User: The target is a HipA family toxin from a Rothia type II toxin-antitoxin system, possibly just one domain of it. Its site combines a short strand, neighbouring helices and loops. The binder is a 65-residue minibinder.

Target sequence: MCRSGILIRRFDRYIDEHGIVHRLAAEDACQLSNRYPSDKYLLTAEQCSEALLTQVFSPRIAAPEVFRQFVYAWLTGNGDLHAKNLSIVENRKGQYELSPIYDIPSTAPYGDKSMALLLSGKKDGLSRRRFLTFAHNIGVSSRVAEHVLEEVLTGTEHLAEQAREELPFDSHRMKELLKVLKNRRRSLL

Starting binder: MSLVIIMIVNGYFIVFVIGEFSEDLIVIVREADDGKSLDVEVKDGDKEEKKTAPLKNRVARVELN

The predicted pose of the binder on its target:
């Protein structure tokens, strides 16, 4: 998978061969649900996913990536993945695709140990079973969901070590972060 | 002083913040053209800053005033 498209946050524009700037339509889950930006935390993970997936050209391709983003948020201690962080963007053929996800700060070092949105009815204490239920509810098969879980678990297996070595948190904040990372990893094994 | 730290883990950016930021913090990250740094835009309420920060051991640090 090429990361250059994910690393470029200006995904709603392109420049044609003549140097002319063209705008592409973009909508976040709040906009798609007719919610004000201040309502970004009022949707569940399922409602956000449905808002995006009913509008994209290929929901079968997009749904595993939406699922991946929620798994990733859980495992990295990100407590701020909400309706304004998930969006769709029009491609050059006039079709909507899931856009790259904005990078969102981890809140775990500051004592906030919950997800921003309800996921399978809870914001914390999530289990492998609750993630698989969430996946089913947004149209991801169990086989695909388990594959995504394995991929994210493998890809983040050294996250705690890297965080301990590279982040300049004091011992209290570091202890809080590492505890969250350990417990959340265990919850999905 | 406030600090944003960006770690690259398995092709994902993981963002950590140190200091006081509003609840409306947005961090936008992309790989700079030189392949050795990140272009980082931080919006914290009404404040906006854009910086290019070097990558060292897959980590970039952005200090904000």
């Amino acid at each position: 998978m090429c990361r250059s498209g994910i690393l470029i946050r200006r995904f709603d524009r392109y420049i044609d061969e003549h140097g002319i700037v063209h705008r592409l339509a973009a909508e976040d889950a709040c906009q798609l649900s007719n919610r004000y930006p201040s309502d970004k935390y009022l949707l569940t993970a399922e409602q956000c996913s449905e808002a995006l997936l009913t509008q994209v050209f290929s929901p079968r391709i997009a749904a595993p990536e939406v699922f991946r983003q929620f798994v990733y948020a859980w495992l990295t201690g990100n407590g701020d993945l909400h309706a304004k962080n998930l969006s769709i963007v029009e491609n050059r053929k006039g079709q909507y695709e899931l856009s790259p996800i904005y990078d969102i700060p981890s809140t775990a070092p500051y004592g906030d140990k919950s997800m921003a949105l309800l996921l399978s009815g809870k914001k914390d204490g999530l289990s492998r079973r609750r993630f698989l239920t969430f996946a089913h509810n947004i149209g991801v098969s169990s086989r695909v969901a388990e594959h995504v879980l394995e991929e994210v678990l493998t890809g983040t297996e050294h996250l705690a070590e890297q965080a301990r070595e590279e982040l300049p948190f004091d011992s209290h904040r570091m202890k809080e972060l590492l505890k969250v990372l350990k417990n959340r990893r265990r919850s999905l094994l | 002083m406030s600090l944003v730290i960006i770690m690259i883990v398995n092709g994902y950016f993981i963002v950590f913040v140190i200091g006081e930021f509003s609840e409306d913090l947005i961090v936008i990250v992309r790989e700079a053209d030189d392949g050795k740094s990140l272009d980082v835009e931080v919006k914290d309420g009404d404040k906006e800053e854009k910086k290019t920060a070097p990558l060292k051991n897959r980590v970039a640090r952005v200090e904000l005033n």

How do they meet?

Advisor: The binder's second strand, including Y12 to I18, runs beside target D103 to S106. From its first strand, I5 rests on target L167 and P168, and M7 lies nearby. All structures and binding effects here are predicted, not measured.

User: The first mutant carries M7F and V17P. Binder M7 contacts target Q162, A163 and L167, while V17 makes a backbone hydrogen bond to target Y110. What happens?

Advisor: Predicted affinity increases, and this becomes the working design. F7 keeps methionine's partners and adds target L159 and E166, while P17 retains the hydrogen bond. The ring probably covers this partly hydrophobic patch better, though proline may also contribute.

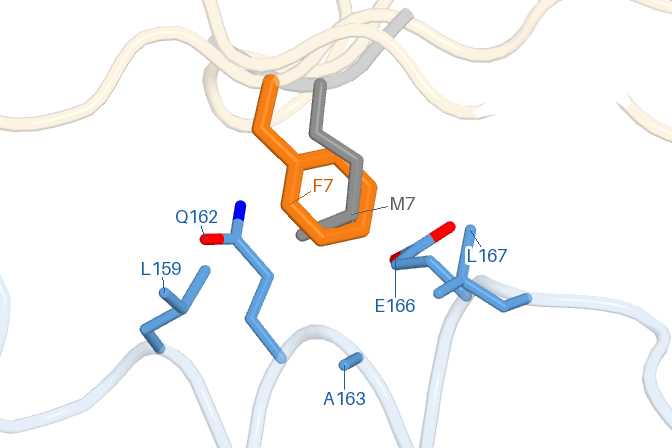
M7F beside target L159, Q162, A163, E166 and L167, with the old side chain gray, the new one orange and target residues blue. Throughout, dashed lines are the polar contacts of just the one model drawn; the text goes by what most predictions agree on, which may be fewer bonds.

User: What about F7T with S22N? F7 covers that patch, and binder S22 is a loop residue with no consistent target contact.

Advisor: Predicted affinity decreases sharply, leaving no reliable binding mode, so neither edit is kept. Threonine is probably too short and polar to replace the ring, although S22N may share the blame.

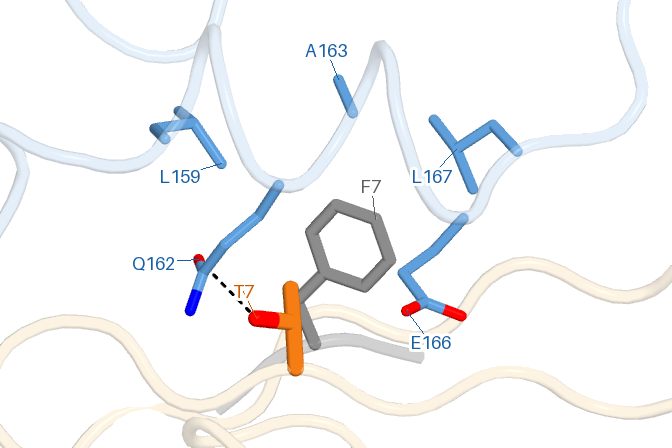
F7T with target L159, Q162, A163, E166 and L167.

User: And Y12H with E23T? Binder Y12 lies against target R68, Y72 and Y102, and E23 grazes target R3 and S4.

Advisor: The pair is predicted to be tolerated, with no real gain, and the working design stays. H12 touches and hydrogen-bonds to target Y72, perhaps offsetting the lost packing. T23 has no lasting contact.

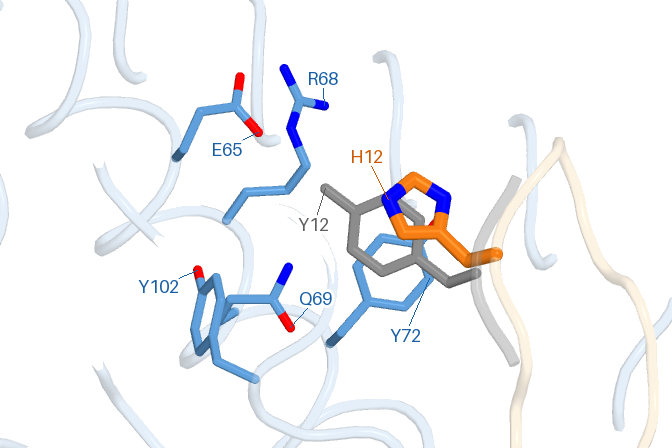
Y12H with target E65, R68, Q69, Y72 and Y102.

User: Binder L3, on the first strand, only brushes target P168. What does L3Q do?

Advisor: It is predicted to be advantageous and joins the working design. Q3 brushes P168 just as lightly, so the contacts do not explain the gain.

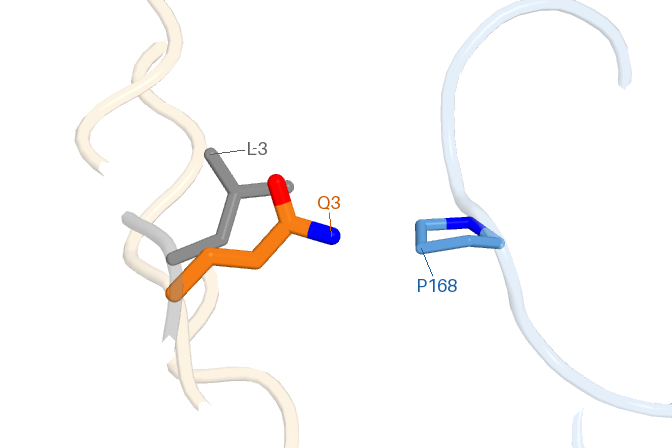
L3Q beside target P168.

User: How about F13I with I28L? Binder F13 rests on target Y102 and D103, while I28, on the third strand, now has no regular partner.

Advisor: This mutant is predicted to be severely damaging and is dropped. No dependable complex emerges. Isoleucine may lack the flat surface that suits position 13, or leucine may unsettle the third strand.

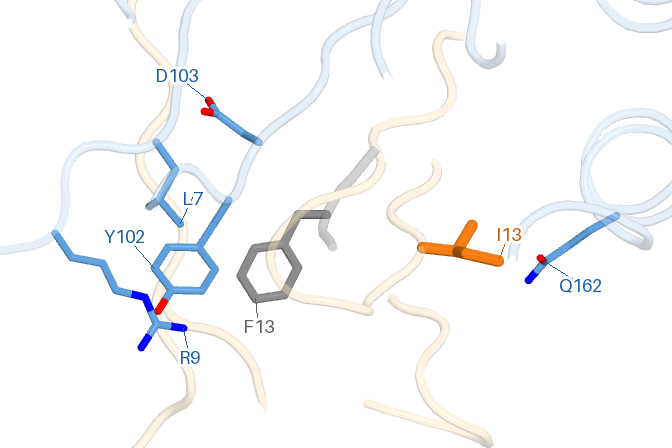
F13I laid onto the earlier design's pose, near target L7, R9, Y102 and D103.

User: Next are F16L and R61H. Binder F16 sits against target S106, L167 and L177. R61 forms a salt bridge with target E166 and hydrogen-bonds to its backbone.

Advisor: Predicted affinity decreases greatly, the binder's placement becomes uncertain, and both edits are discarded. Leucine offers less hydrophobic surface, and histidine is shorter than arginine and mostly uncharged. Either loss could be responsible.

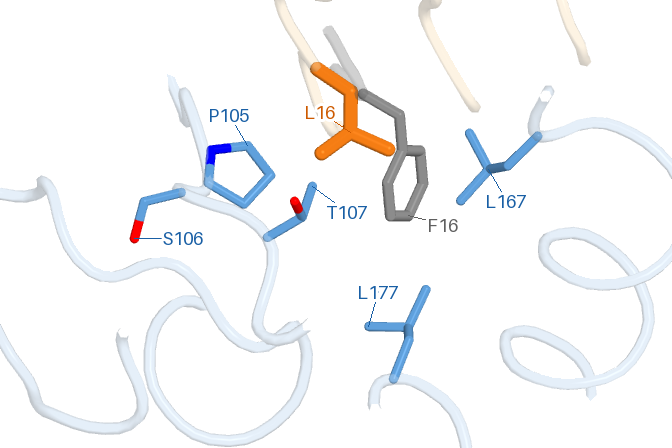
F16L with target P105, S106, T107, L167 and L177.

User: What of F7H with I14L? Binder F7 spans the patch from target L159 to L167, and I14 contacts target T76 and L159.

Advisor: The combination is predicted to be highly damaging, with no trustworthy pose, so the working design stands. A polar ring may suit this patch poorly, echoing the threonine mutant. Leucine also changes the branching at 14, which could spoil the fit.

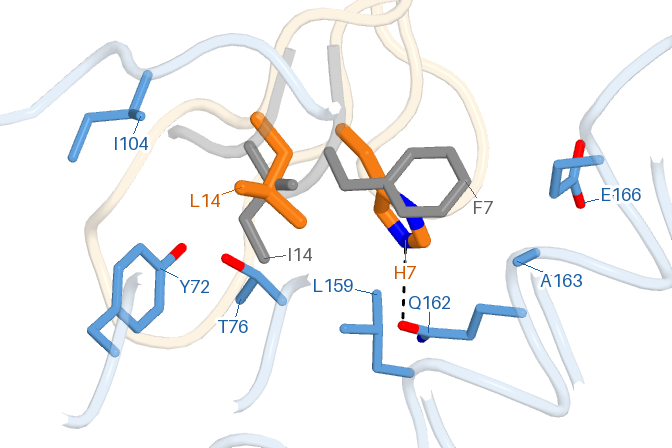
F7H and I14L among target Y72, T76, I104, L159 and A163.

User: And Y12F with F13H? Here binder Y12 leans on target R68 and Y72, and F13 on target Y102 and D103.

Advisor: Predicted affinity is essentially unchanged, and neither edit is adopted. F12 keeps both partners, suggesting the hydroxyl is dispensable. H13 gives up Y102 but stays against D103 and hydrogen-bonds to it, which may compensate.

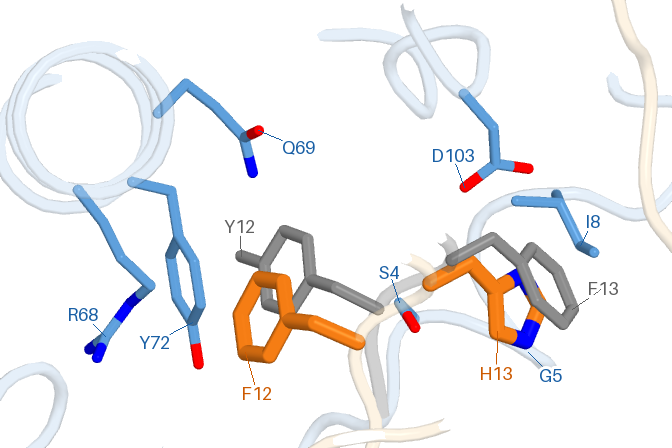
Y12F and F13H near target R68, Q69, Y72 and D103.

User: Binder V9, on the first strand, touches target T156, and Y12 still meets target R68 and Y72. What follows from V9L with Y12W?

Advisor: Predicted affinity decreases, so the mutant is set aside. L9 contacts target L159 instead of T156, W12 keeps only Y72, and binder F16 picks up L159. The larger side chains may fit less well, though their effects cannot be separated.

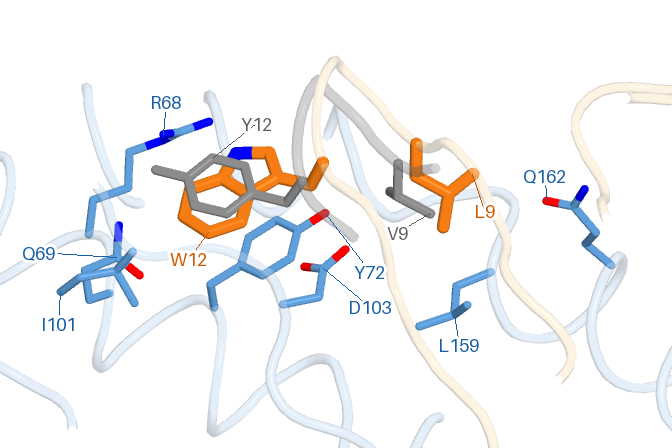
Y12W and V9L near target R68, Q69, Y72 and L159.

User: With the same valine and tyrosine in place, what about V9D and Y12R?

Advisor: They are predicted to be very damaging together and are not kept. The binder has no convincing position on the target. Aspartate may be costly to bury beside target T156, and arginine would bring positive charge near target R68.

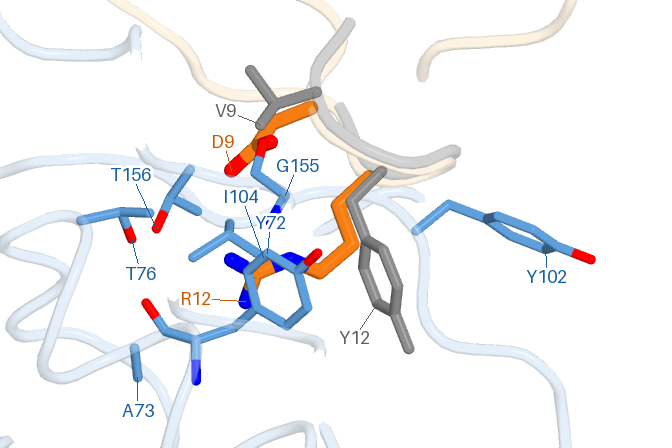
Y12R and V9D laid onto the earlier design's pose, near target Y72, Y102, G155 and T156.

User: What does I28D do alone? Binder I28 has no persistent target contact.

Advisor: Predicted affinity decreases steeply, with no well-defined complex, and the working design is unchanged. Lost contacts cannot explain this. Aspartate is a poor strand former, but that is a tentative explanation.

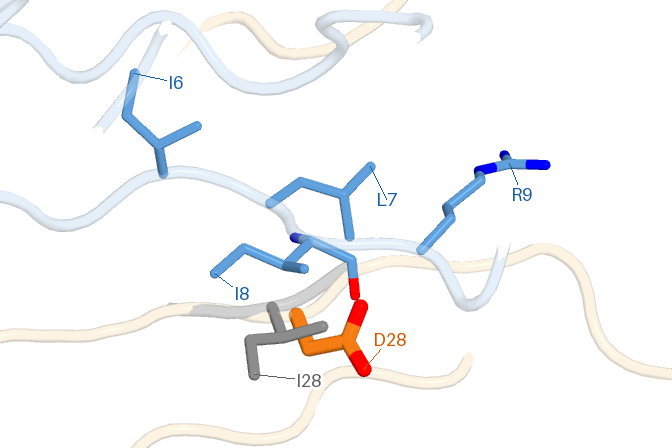
I28D laid onto the earlier design's pose, near target I6, L7, I8 and R9.

User: Now I28D comes with R61K. I28 has no fixed partner, and binder R61 holds target E166 by a salt bridge and a hydrogen bond to its backbone.

Advisor: Predicted affinity increases, and both edits enter the working design. K61 preserves both links, while D28 sits near target D103, a like charge. Binder Y12 trades target R68 for Y102, I14 leaves target L159, and V15 leaves target P105. These contacts do not explain the reversal from I28D alone. Poor strand formation cannot be the whole story, and aspartate should not be read as helpful by itself.

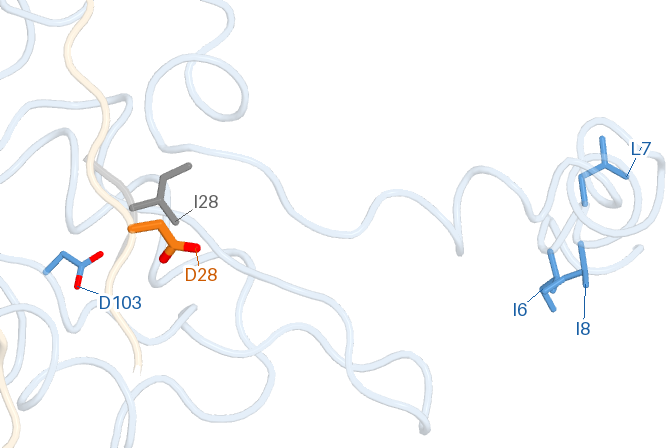
I28D with target I6, L7, I8 and D103.

User: What about two binder loop edits, G19F and R58D? G19 lightly touches target Y110, and R58 skims target Q162.

Advisor: The mutant is predicted to be damaging and is left behind. Neither new residue holds a target contact. Binder Y12, I14 and V15 regain the contacts they just lost, but Y12 leaves target I104, and F13 loses its backbone hydrogen bonds to target Y102 and I104. Weaker strand pairing may account for the decline.

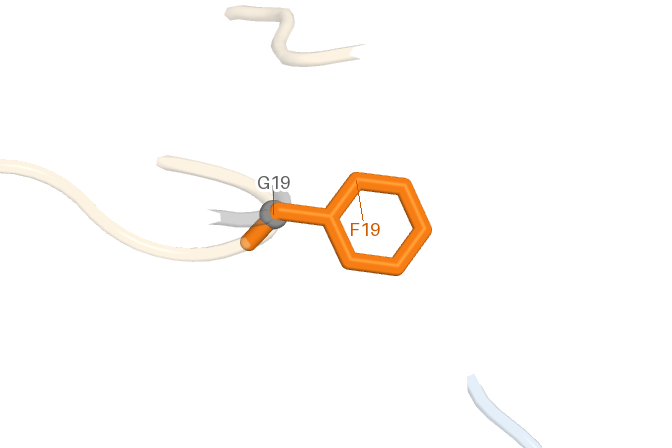
G19F, with no target residue close enough to draw.

User: And V9T with F13R? Binder V9 touches target T156. F13 rests on target Y102 and pairs its backbone with Y102 and I104.

Advisor: There is a large decrease in predicted affinity and no credible pose, so the working design stays. Threonine keeps valine's shape but adds polarity, while arginine replaces a ring with a flexible, charged chain. Either may be a poor match.

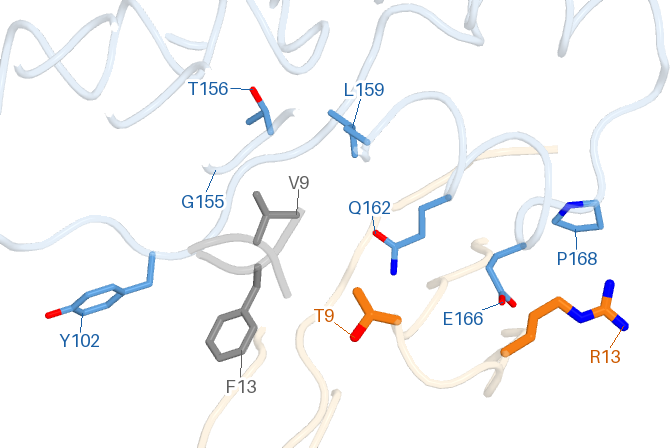
V9T and F13R laid onto the earlier design's pose, near target Y102, G155 and T156.

User: How do V9I and V15I fare? V9 meets target T156, and binder V15 makes backbone hydrogen bonds with target I104 and S106.

Advisor: They are predicted to be advantageous, and the working design takes both. I9 contacts target G155 as well as T156. I15 keeps the strand pairing and packs against target I6 and D103, although binder V29 loses its contacts with D103. Isoleucine probably adds useful surface while keeping the branching that strands favor, but neither edit is isolated.

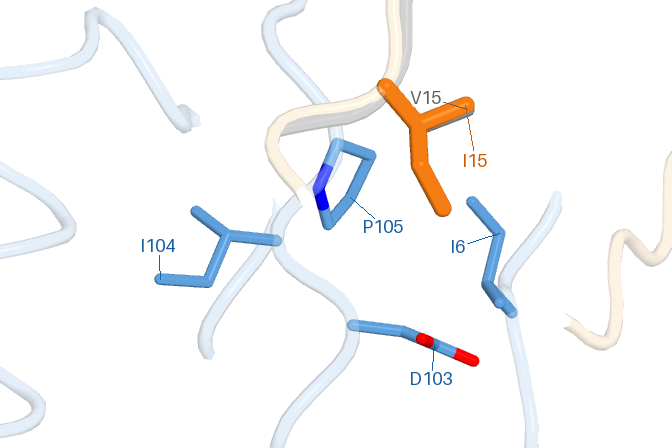
V15I with target I6, D103, I104 and P105.

User: What about E49Q with R58K? Binder E49, on the fifth strand, has no stable target contact, and R58 just reaches target Q162.

Advisor: Predicted affinity holds about level, and the edits are not carried forward. Q49 stays clear of the target and K58 grazes Q162, while binder V59 loses its contact with Q162. These mild substitutions probably lie too far toward the periphery to matter much.

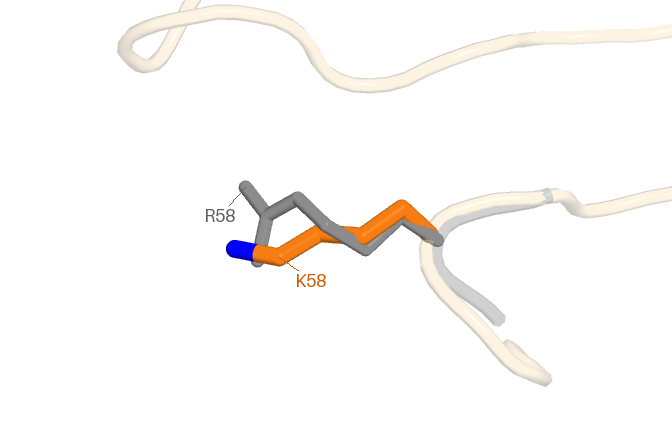
R58K, with no target residue near enough to draw.

User: Which design is best overall?

Advisor: The working design carrying L3Q, M7F, V9I, V15I, V17P, I28D and R61K. Its predicted affinity is far above that of the start, and its interface is modelled with confidence.

Final binder: MSQVIIFIINGYFIIFPIGEFSEDLIVDVREADDGKSLDVEVKDGDKEEKKTAPLKNRVAKVELN

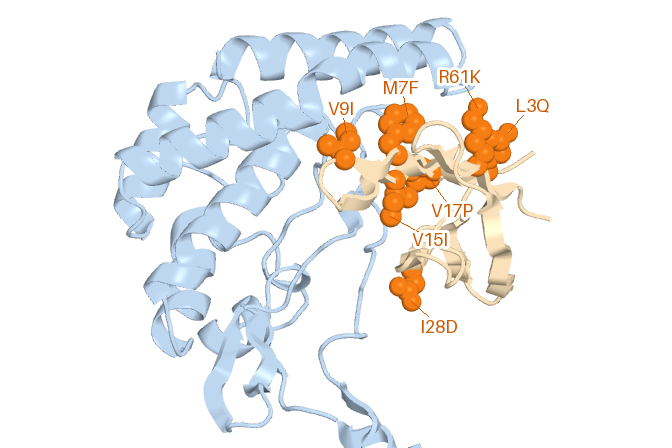
The final complex, with the target pale blue, the binder pale orange and side chains that differ from the start as orange spheres.

User: What does this target want from a binder?

Advisor: The predictions favor a strand paired with the target's own, through binder 13 and 15 and target Y102, I104 and S106, with hydrophobic side chains around it. On the binder, that means phenylalanine at 7 against target L159, A163 and L167, and isoleucine at 9 against G155 and T156. Isoleucines at 14 and 15 meet target T76 and I6 respectively, and phenylalanine at 16 meets L167 and L177. Binder I5 and I18 flank target P168, though neither is varied.

Positions 12 and 13 appear to suit modest rings: tyrosine, phenylalanine or histidine at 12, and phenylalanine or histidine at 13. Position 61 favors a long, positive side chain facing target E166.

The predictions argue against polar residues at 7 or 9, tryptophan or arginine at 12, isoleucine or arginine at 13, leucine at 9, 14 or 16, and histidine at 61. G19F with R58D is also disfavored. All these warnings come from paired edits, so individual blame is uncertain. Aspartate at 28 is best avoided unless lysine accompanies it at 61.